# Fitting a nanobody to a greasy helix with a charged edge

This site poses a mixed chemical problem: an exposed helix offers leucine, valine and aromatic side chains, while the adjoining loop carries charges that are costly to bury without partners. The target is a bacterial oxepin-CoA hydrolase / 3-oxo-5,6-dehydrosuberyl-CoA semialdehyde dehydrogenase, possibly just one domain of it.

Target sequence: MRAIPFDVNDSELRETFFRRRLFEAILPLHAGTRPRWGRMTAQQMIEHLLWAFELSNGEAEVECSIPEPQRHSLKVFLYDNRPTPREFMNPVLTAGLPPLRHKGLAEATASLRVEADRFIQQASANPDATHTHPVFGPIAMEEWARSHFKHAYHHLLQFGLIGGE

Starting nanobody: QVQLQESGGGLVQAGGSLRLSCAASGTIYSLDIMGWYRQAPGKEREFVATISYGGNTLYADSVKGRFTISRDNAKNTVYLQMNSLKPEDTAVYYCAVLRLLGPGGFGVIAYWGQGTQVTVSS

Structure prediction before any mutation:
Amino acid sequence: MRAIPFDVNDSELRETFFRRRLFEAILPLHAGTRPRWGRMTAQQMIEHLLWAFELSNGEAEVECSIPEPQRHSLKVFLYDNRPTPREFMNPVLTAGLPPLRHKGLAEATASLRVEADRFIQQASANPDATHTHPVFGPIAMEEWARSHFKHAYHHLLQFGLIGGE
Amino acid sequence: QVQLQESGGGLVQAGGSLRLSCAASGTIYSLDIMGWYRQAPGKEREFVATISYGGNTLYADSVKGRFTISRDNAKNTVYLQMNSLKPEDTAVYYCAVLRLLGPGGFGVIAYWGQGTQVTVSS
Repeated sequence: MRAIPFDVNDSELRETFFRRRLFEAILPLHAGTRPRWGRMTAQQMIEHLLWAFELSNGEAEVECSIPEPQRHSLKVFLYDNRPTPREFMNPVLTAGLPPLRHKGLAEATASLRVEADRFIQQASANPDATHTHPVFGPIAMEEWARSHFKHAYHHLLQFGLIGGE
Repeated sequence: QVQLQESGGGLVQAGGSLRLSCAASGTIYSLDIMGWYRQAPGKEREFVATISYGGNTLYADSVKGRFTISRDNAKNTVYLQMNSLKPEDTAVYYCAVLRLLGPGGFGVIAYWGQGTQVTVSS
């Protein structure tokens, strides 16, 4: 089990993660891989990450119903330099998991690769573009990169794909 | 449930200082964000400062350089040190805990204190 360095404030580390380390870490993932906690399947986890990248790429849309003073405050989370703890909340119990979108894990992973690469390209070409995050409202590409890094890092820990507790 | 109790408000002359405290009772998670908001008479509640469990902070432009937020995670207490106070800082100051739901940030639960009055006289 490999460790991946965590520094949400390091833009080169984040880009290396999206381009390479994330996809190296999921290589041993198969449809039967069980999470260390929670009830997600491997394919549900990959599609959850995919959906987040689709939001940042403008290919999916959501509304943010959080009031402006609160959503501004919540952005401090994106700068908090800690991996997200595994048991602070149980969000799976509060929200249903969506139906699967892909025939299998391999197809979902290929789609994730495409959207992660698109995100890297868009973040470089148009860093000031904004897309709506369901909690933070419209955020630009640098804040999306922080969100994606924390989000994906947590799920890698959840599925035992990287080391560290 | 989380309950919040503010203290440290009062009357102070312009240029003076106050330190607000807010103690949280109940369970506080390491993803809970603590902060301060204020509401002046006839105005909407506005953001003042927030702090994450790991110590990252954000401030409203109107208070940068004058106010400092800090947090004691062992006591579940957030503080606001207010220096160089101006009459326009007069407001009811509210403590808040914002609880993020899940690692992707799919929802929020907000807990509010009852507020403490800060009055800055010229």

All structures and mutation effects here are inferred from computer predictions, not measured. Each round mutates the parent sequence, meaning the best nanobody so far. Numbering runs sequentially along each chain, with no antibody scheme.

## CDR3 and CDR2 around the helix

Let's talk about L100G+F106Y in round 1. Binder L100 rests on target L74 and F77, and binder F106 on target H48 and W51. The pair is predicted to hurt binding badly. No reliable pose emerges. Glycine may strip cover from the helix, but the two effects can't be separated.

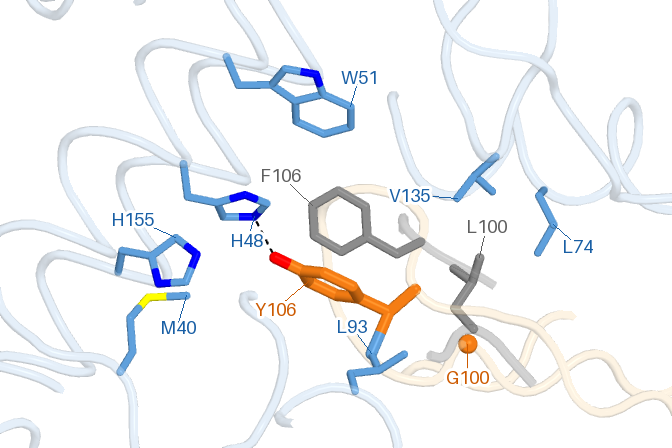
L100G+F106Y near target H48, W51 and L74, with old side chains gray, new ones orange and target residues blue. Only one of the repeated predictions is pictured each time, with dashes for its possible hydrogen bonds; the text counts only contacts that most of the models share.

Round 2 makes G54S, where the binder's backbone hydrogen-bonds to target D80. Here's what it does: predicted affinity stays about the same, so the parent sequence stands. Serine also bonds to target D80, but binder N56 loses its bond to the target Y79 backbone, possibly an even trade.

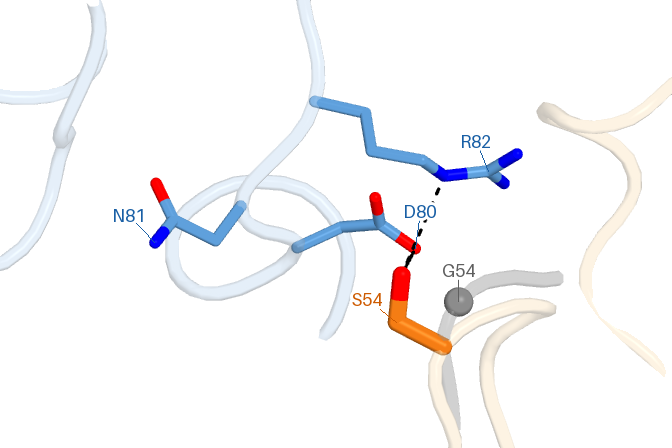
G54S beside target D80, N81 and R82.

Round 3 is I33M+S52M. Binder I33 covers target L74, V76 and F77, while binder S52 touches target V76 and hydrogen-bonds to D80. Computed affinity turns out lower. The complex is too uncertain to read, though two longer, flexible side chains may fit less neatly.

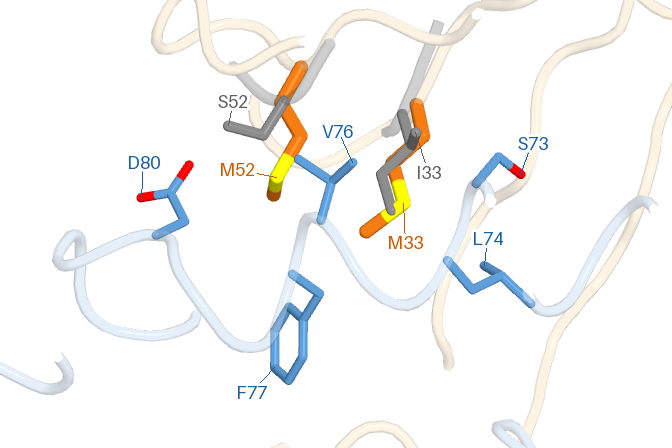
I33M+S52M with target L74, V76, F77 and D80.

Round 4 combines T50L+L100Y+P103Q+G104T. The first three positions meet target S73, L74/F77 and T84/H154 respectively, and the glycine grazes target H133 and H151. The model suggests this leaves affinity far lower than before. Without a dependable pose, no single mutation can be blamed.

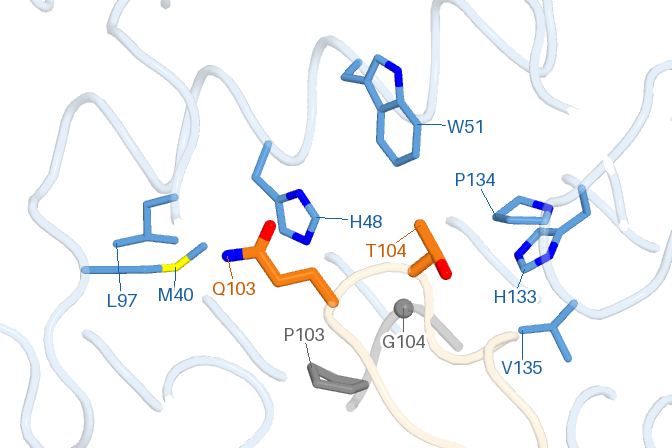
P103Q+G104T overlaid on the earlier pose, near target H48, W51 and H133.

Round 5 evaluates L100Q alone, replacing the leucine against target L74 and F77, and the predicted call is strongly unfavorable. The binder finds no convincing placement. Glutamine is roughly leucine's size, so the likely problem is a polar amide on a greasy patch.

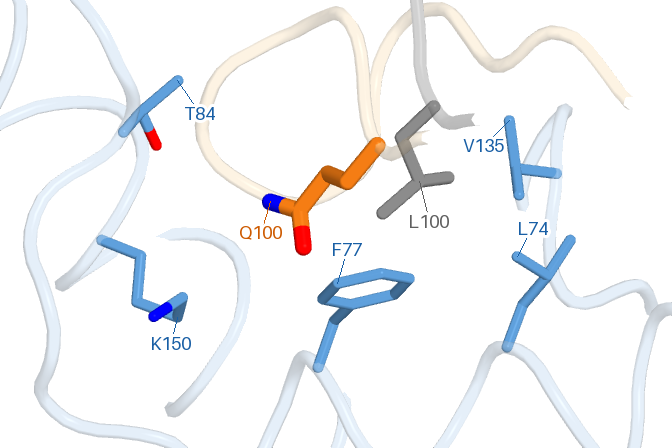
L100Q with target L74, F77 and T84.

For round 6, let's talk about S52K+G54N+L58T+G102I. Binder S52 and G54 bond to target D80, binder L58 lies on target K75 and V76, and binder G102 brushes target F88 and M89. Modelled binding suffers greatly. There is no trustworthy structure to explain why.

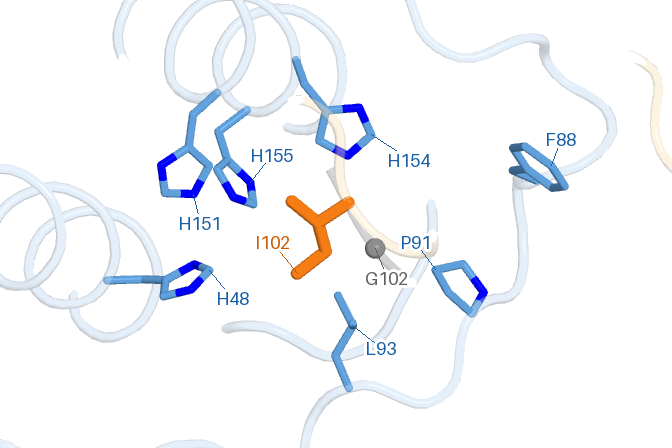
G102I among target H48, F88, P91 and H151.

Round 7 makes P103G, at a proline resting on target T84 and H154. Here's what that does: it raises predicted affinity and gives us a new parent sequence. Glycine only skims those residues, but binder L58 gains target H72 and S73, and binder F106 gains target H151. A freer backbone may let other side chains settle.

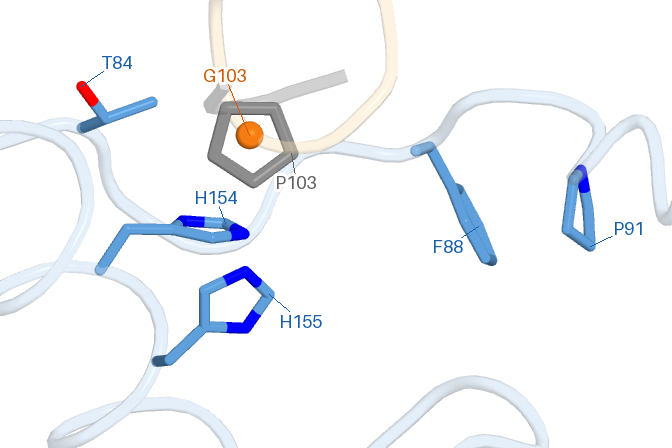
P103G near target T84, F88 and H154.

## The CDR2 edge and neighboring loops

Round 8 is S52T, at the serine touching target V76 and bonding to D80. Predicted affinity turns out far lower. Threonine touches both but loses the hydrogen bond. Its branch close to the backbone may force an awkward fit, with nothing to repay the lost bond.

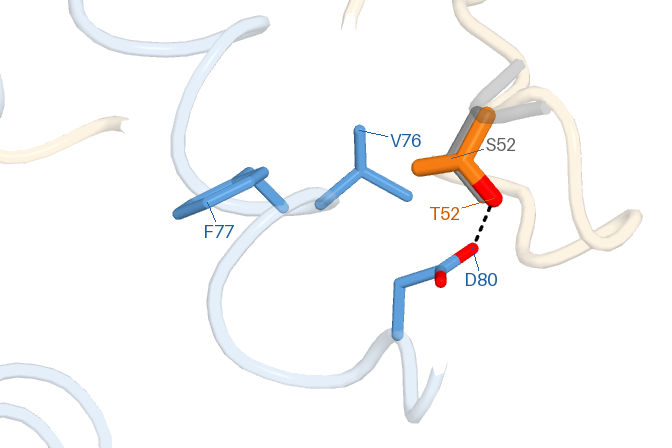
S52T beside target V76, F77 and D80.

Round 9 combines S30N+L31N+L58S+G104W. Binder S30 bonds to target R82 and E87, the leucines cover target F77/T84/E87 and H72/S73, and the glycine grazes target F77 and F136. The model puts affinity far below the parent's. The pose is unresolved, although losing two hydrophobic side chains could contribute.

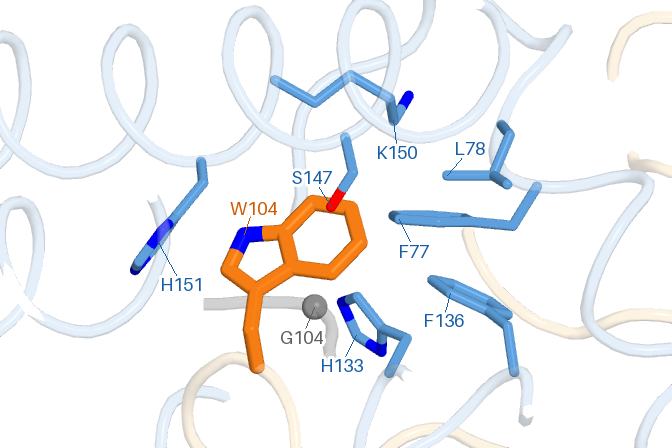
G104W with target F77, F136 and H151.

Round 10 evaluates G102R+G104D, at glycines lightly touching target H48/H151 and F77/F136, and the computed call is unfavorable. Arginine reaches target M89, aspartate skims target V92, and binder T50 loses a bond to the target S73 backbone. Neither new charge shows a salt bridge, which may leave desolvation unpaid.

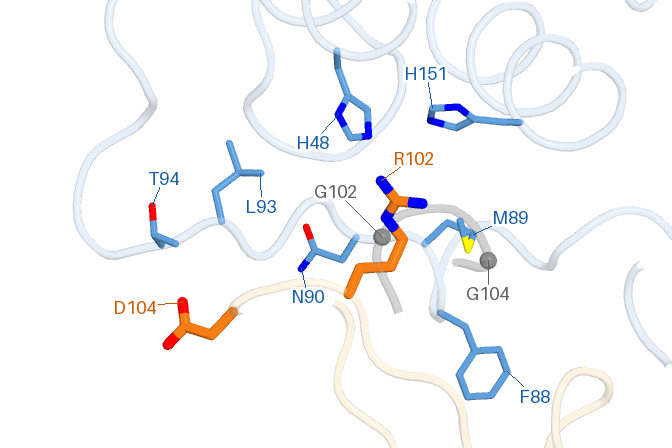
G102R+G104D near target H48, M89 and H151.

Let's talk about I33M+L58T, round 11. The isoleucine sits on target L74, V76 and F77, the leucine on target H72 and S73. The pair is expected to hurt binding severely, and no clear pose forms. Both mutations appear in earlier losing combinations, but neither is tested alone.

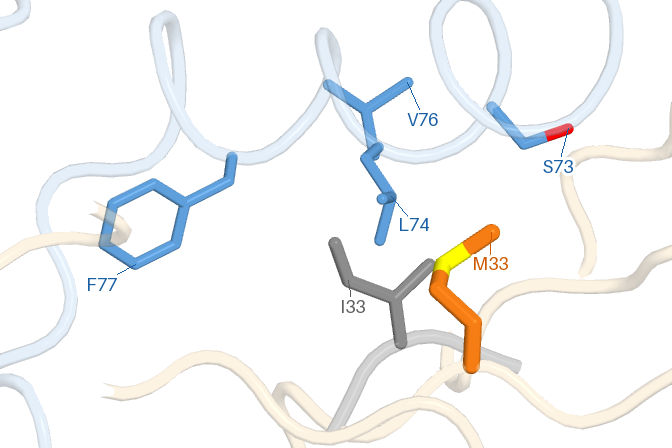
I33M against target S73, L74, V76 and F77.

Round 12 is G54S+N56T. The glycine bonds to target D80, and the asparagine touches target Y79 and bonds to its backbone. Here's what the pair does: it raises predicted affinity sharply, and both mutations carry forward.

The pose shifts. Binder S54 bonds to target D80 and leans on R82, while binder T56 contacts target V76, Y79 and D80. Since G54S alone is neutral in the starting design, threonine or its partnership with serine probably drives the gain, perhaps by adding a compact packing surface.

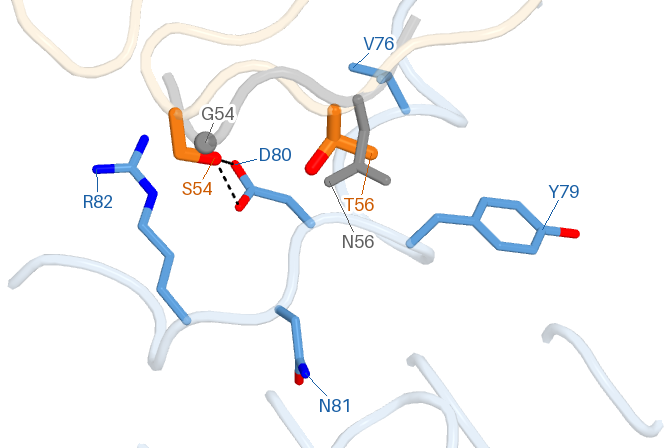
G54S+N56T with target V76, Y79, D80 and R82.

## CDR1 and CDR3 along the target loop and helix tip

Round 13 brings I33W+Y53W+G104Y+V108Y. Binder I33 spans target S73, L74, V76 and F77, the tyrosine grazes target R82, the glycine has no steady partner, and the valine meets target I66. Modelled affinity turns out far lower. Crowding by four large aromatics is plausible, but no reliable pose confirms it.

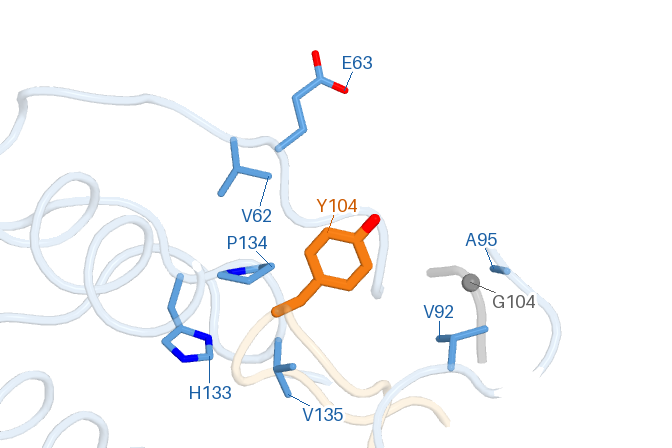
G104Y overlaid on the earlier pose, near target V92, H133 and V135.

Round 14 brings S30D+L31N+S52L+G102L. Binder S30 bonds through its backbone to target R82, and binder L31 covers target P85, E87 and F88. Binder S52 touches target V76 and bonds to D80, while the glycine brushes target N90. The model suggests affinity ends up higher, so all four join the parent sequence.

Binder D30 keeps the backbone bond. Binder N31 largely withdraws as L102 takes over its patch, and binder G103 gains a backbone-to-backbone bond with target E87. Binder L52 lies against target V76, F77 and D80, while binder T56 now bonds to that aspartate. These handoffs may explain why the serine's hydroxyl is dispensable here, though no mutation earns individual credit.

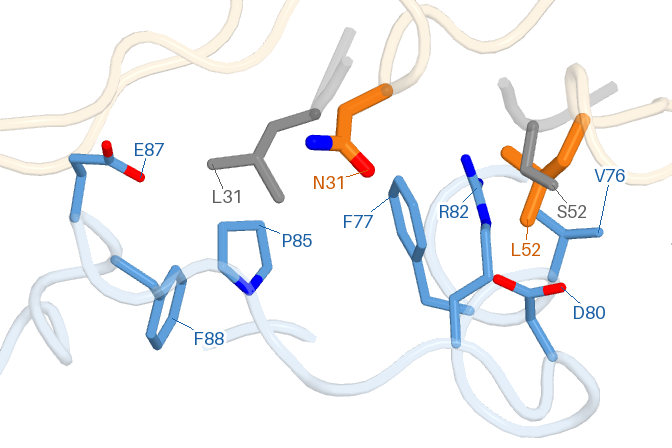
S52L+L31N with target V76, F77, D80 and P85.

Round 15 evaluates L98Y, at a leucine touching target Q70, and the predicted call is strongly unfavorable. Tyrosine reaches target Q70 and L74, but the pose moves and binder I33 and L52 both lose target F77. The larger ring probably levers them away.

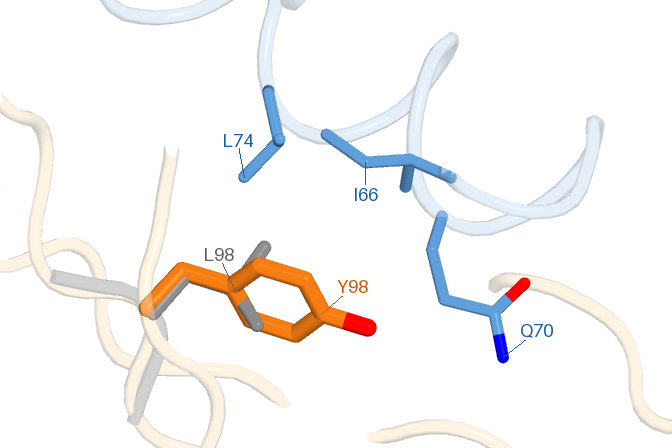
L98Y near target I66, Q70 and L74, with the old binder overlaid on the new pose.

In round 16, let's talk about F106I+A110D. The phenylalanine contacts target I66, F88, P91 and V135, and the alanine skims target Q70. Predicted binding hardly changes, so the parent sequence stays. Isoleucine meets target I66, P134 and V135, and aspartate hydrogen-bonds to target Q70, perhaps offsetting the lost ring.

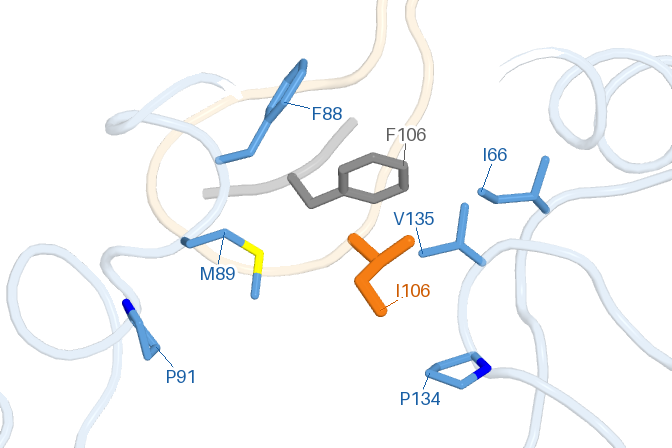
F106I among target I66, F88, P134 and V135.

## What this surface wants

The best design comes from round 14 and carries S30D+L31N+S52L+G54S+N56T+G102L+P103G. It is predicted to bind far better than the start, with a confidently modelled interface.

Final sequence: QVQLQESGGGLVQAGGSLRLSCAASGTIYDNDIMGWYRQAPGKEREFVATILYSGTTLYADSVKGRFTISRDNAKNTVYLQMNSLKPEDTAVYYCAVLRLLLGGGFGVIAYWGQGTQVTVSS

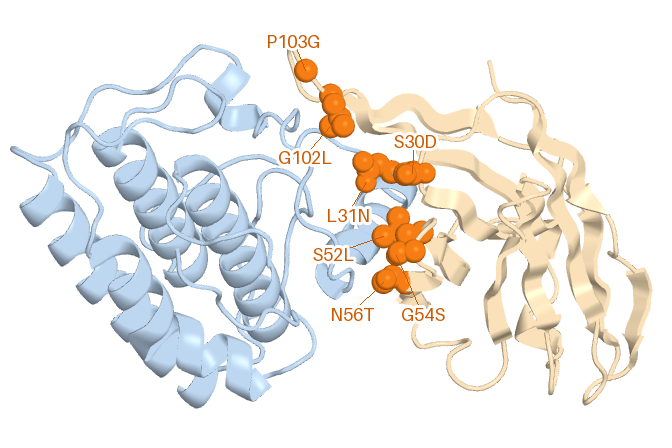
The final complex, with the target pale blue, the binder pale orange and side chains differing from the start as orange spheres.

The predictions favor medium-sized aliphatic side chains over the helix. Binder I33, L52, L58, L100 and V108 together cover target L74, V76, F77 and Y79, while the binder's framework residues Y37 and F47 hold target P69, H72 and S73.

At the charged edge, they favor small hydroxyl donors at binder 54 and 56 for target D80, with a backbone bond from binder 30 to target R82. Along the target loop, the favored design has leucine at binder 102, glycine at 103 and a hydrophobic residue at 106.

Single mutations argue against a polar amide at binder 100, a bulky ring at 98 and threonine at 52. Combinations warn, less specifically, against enlarging binder 33, shrinking 58 or charging 102 and 104.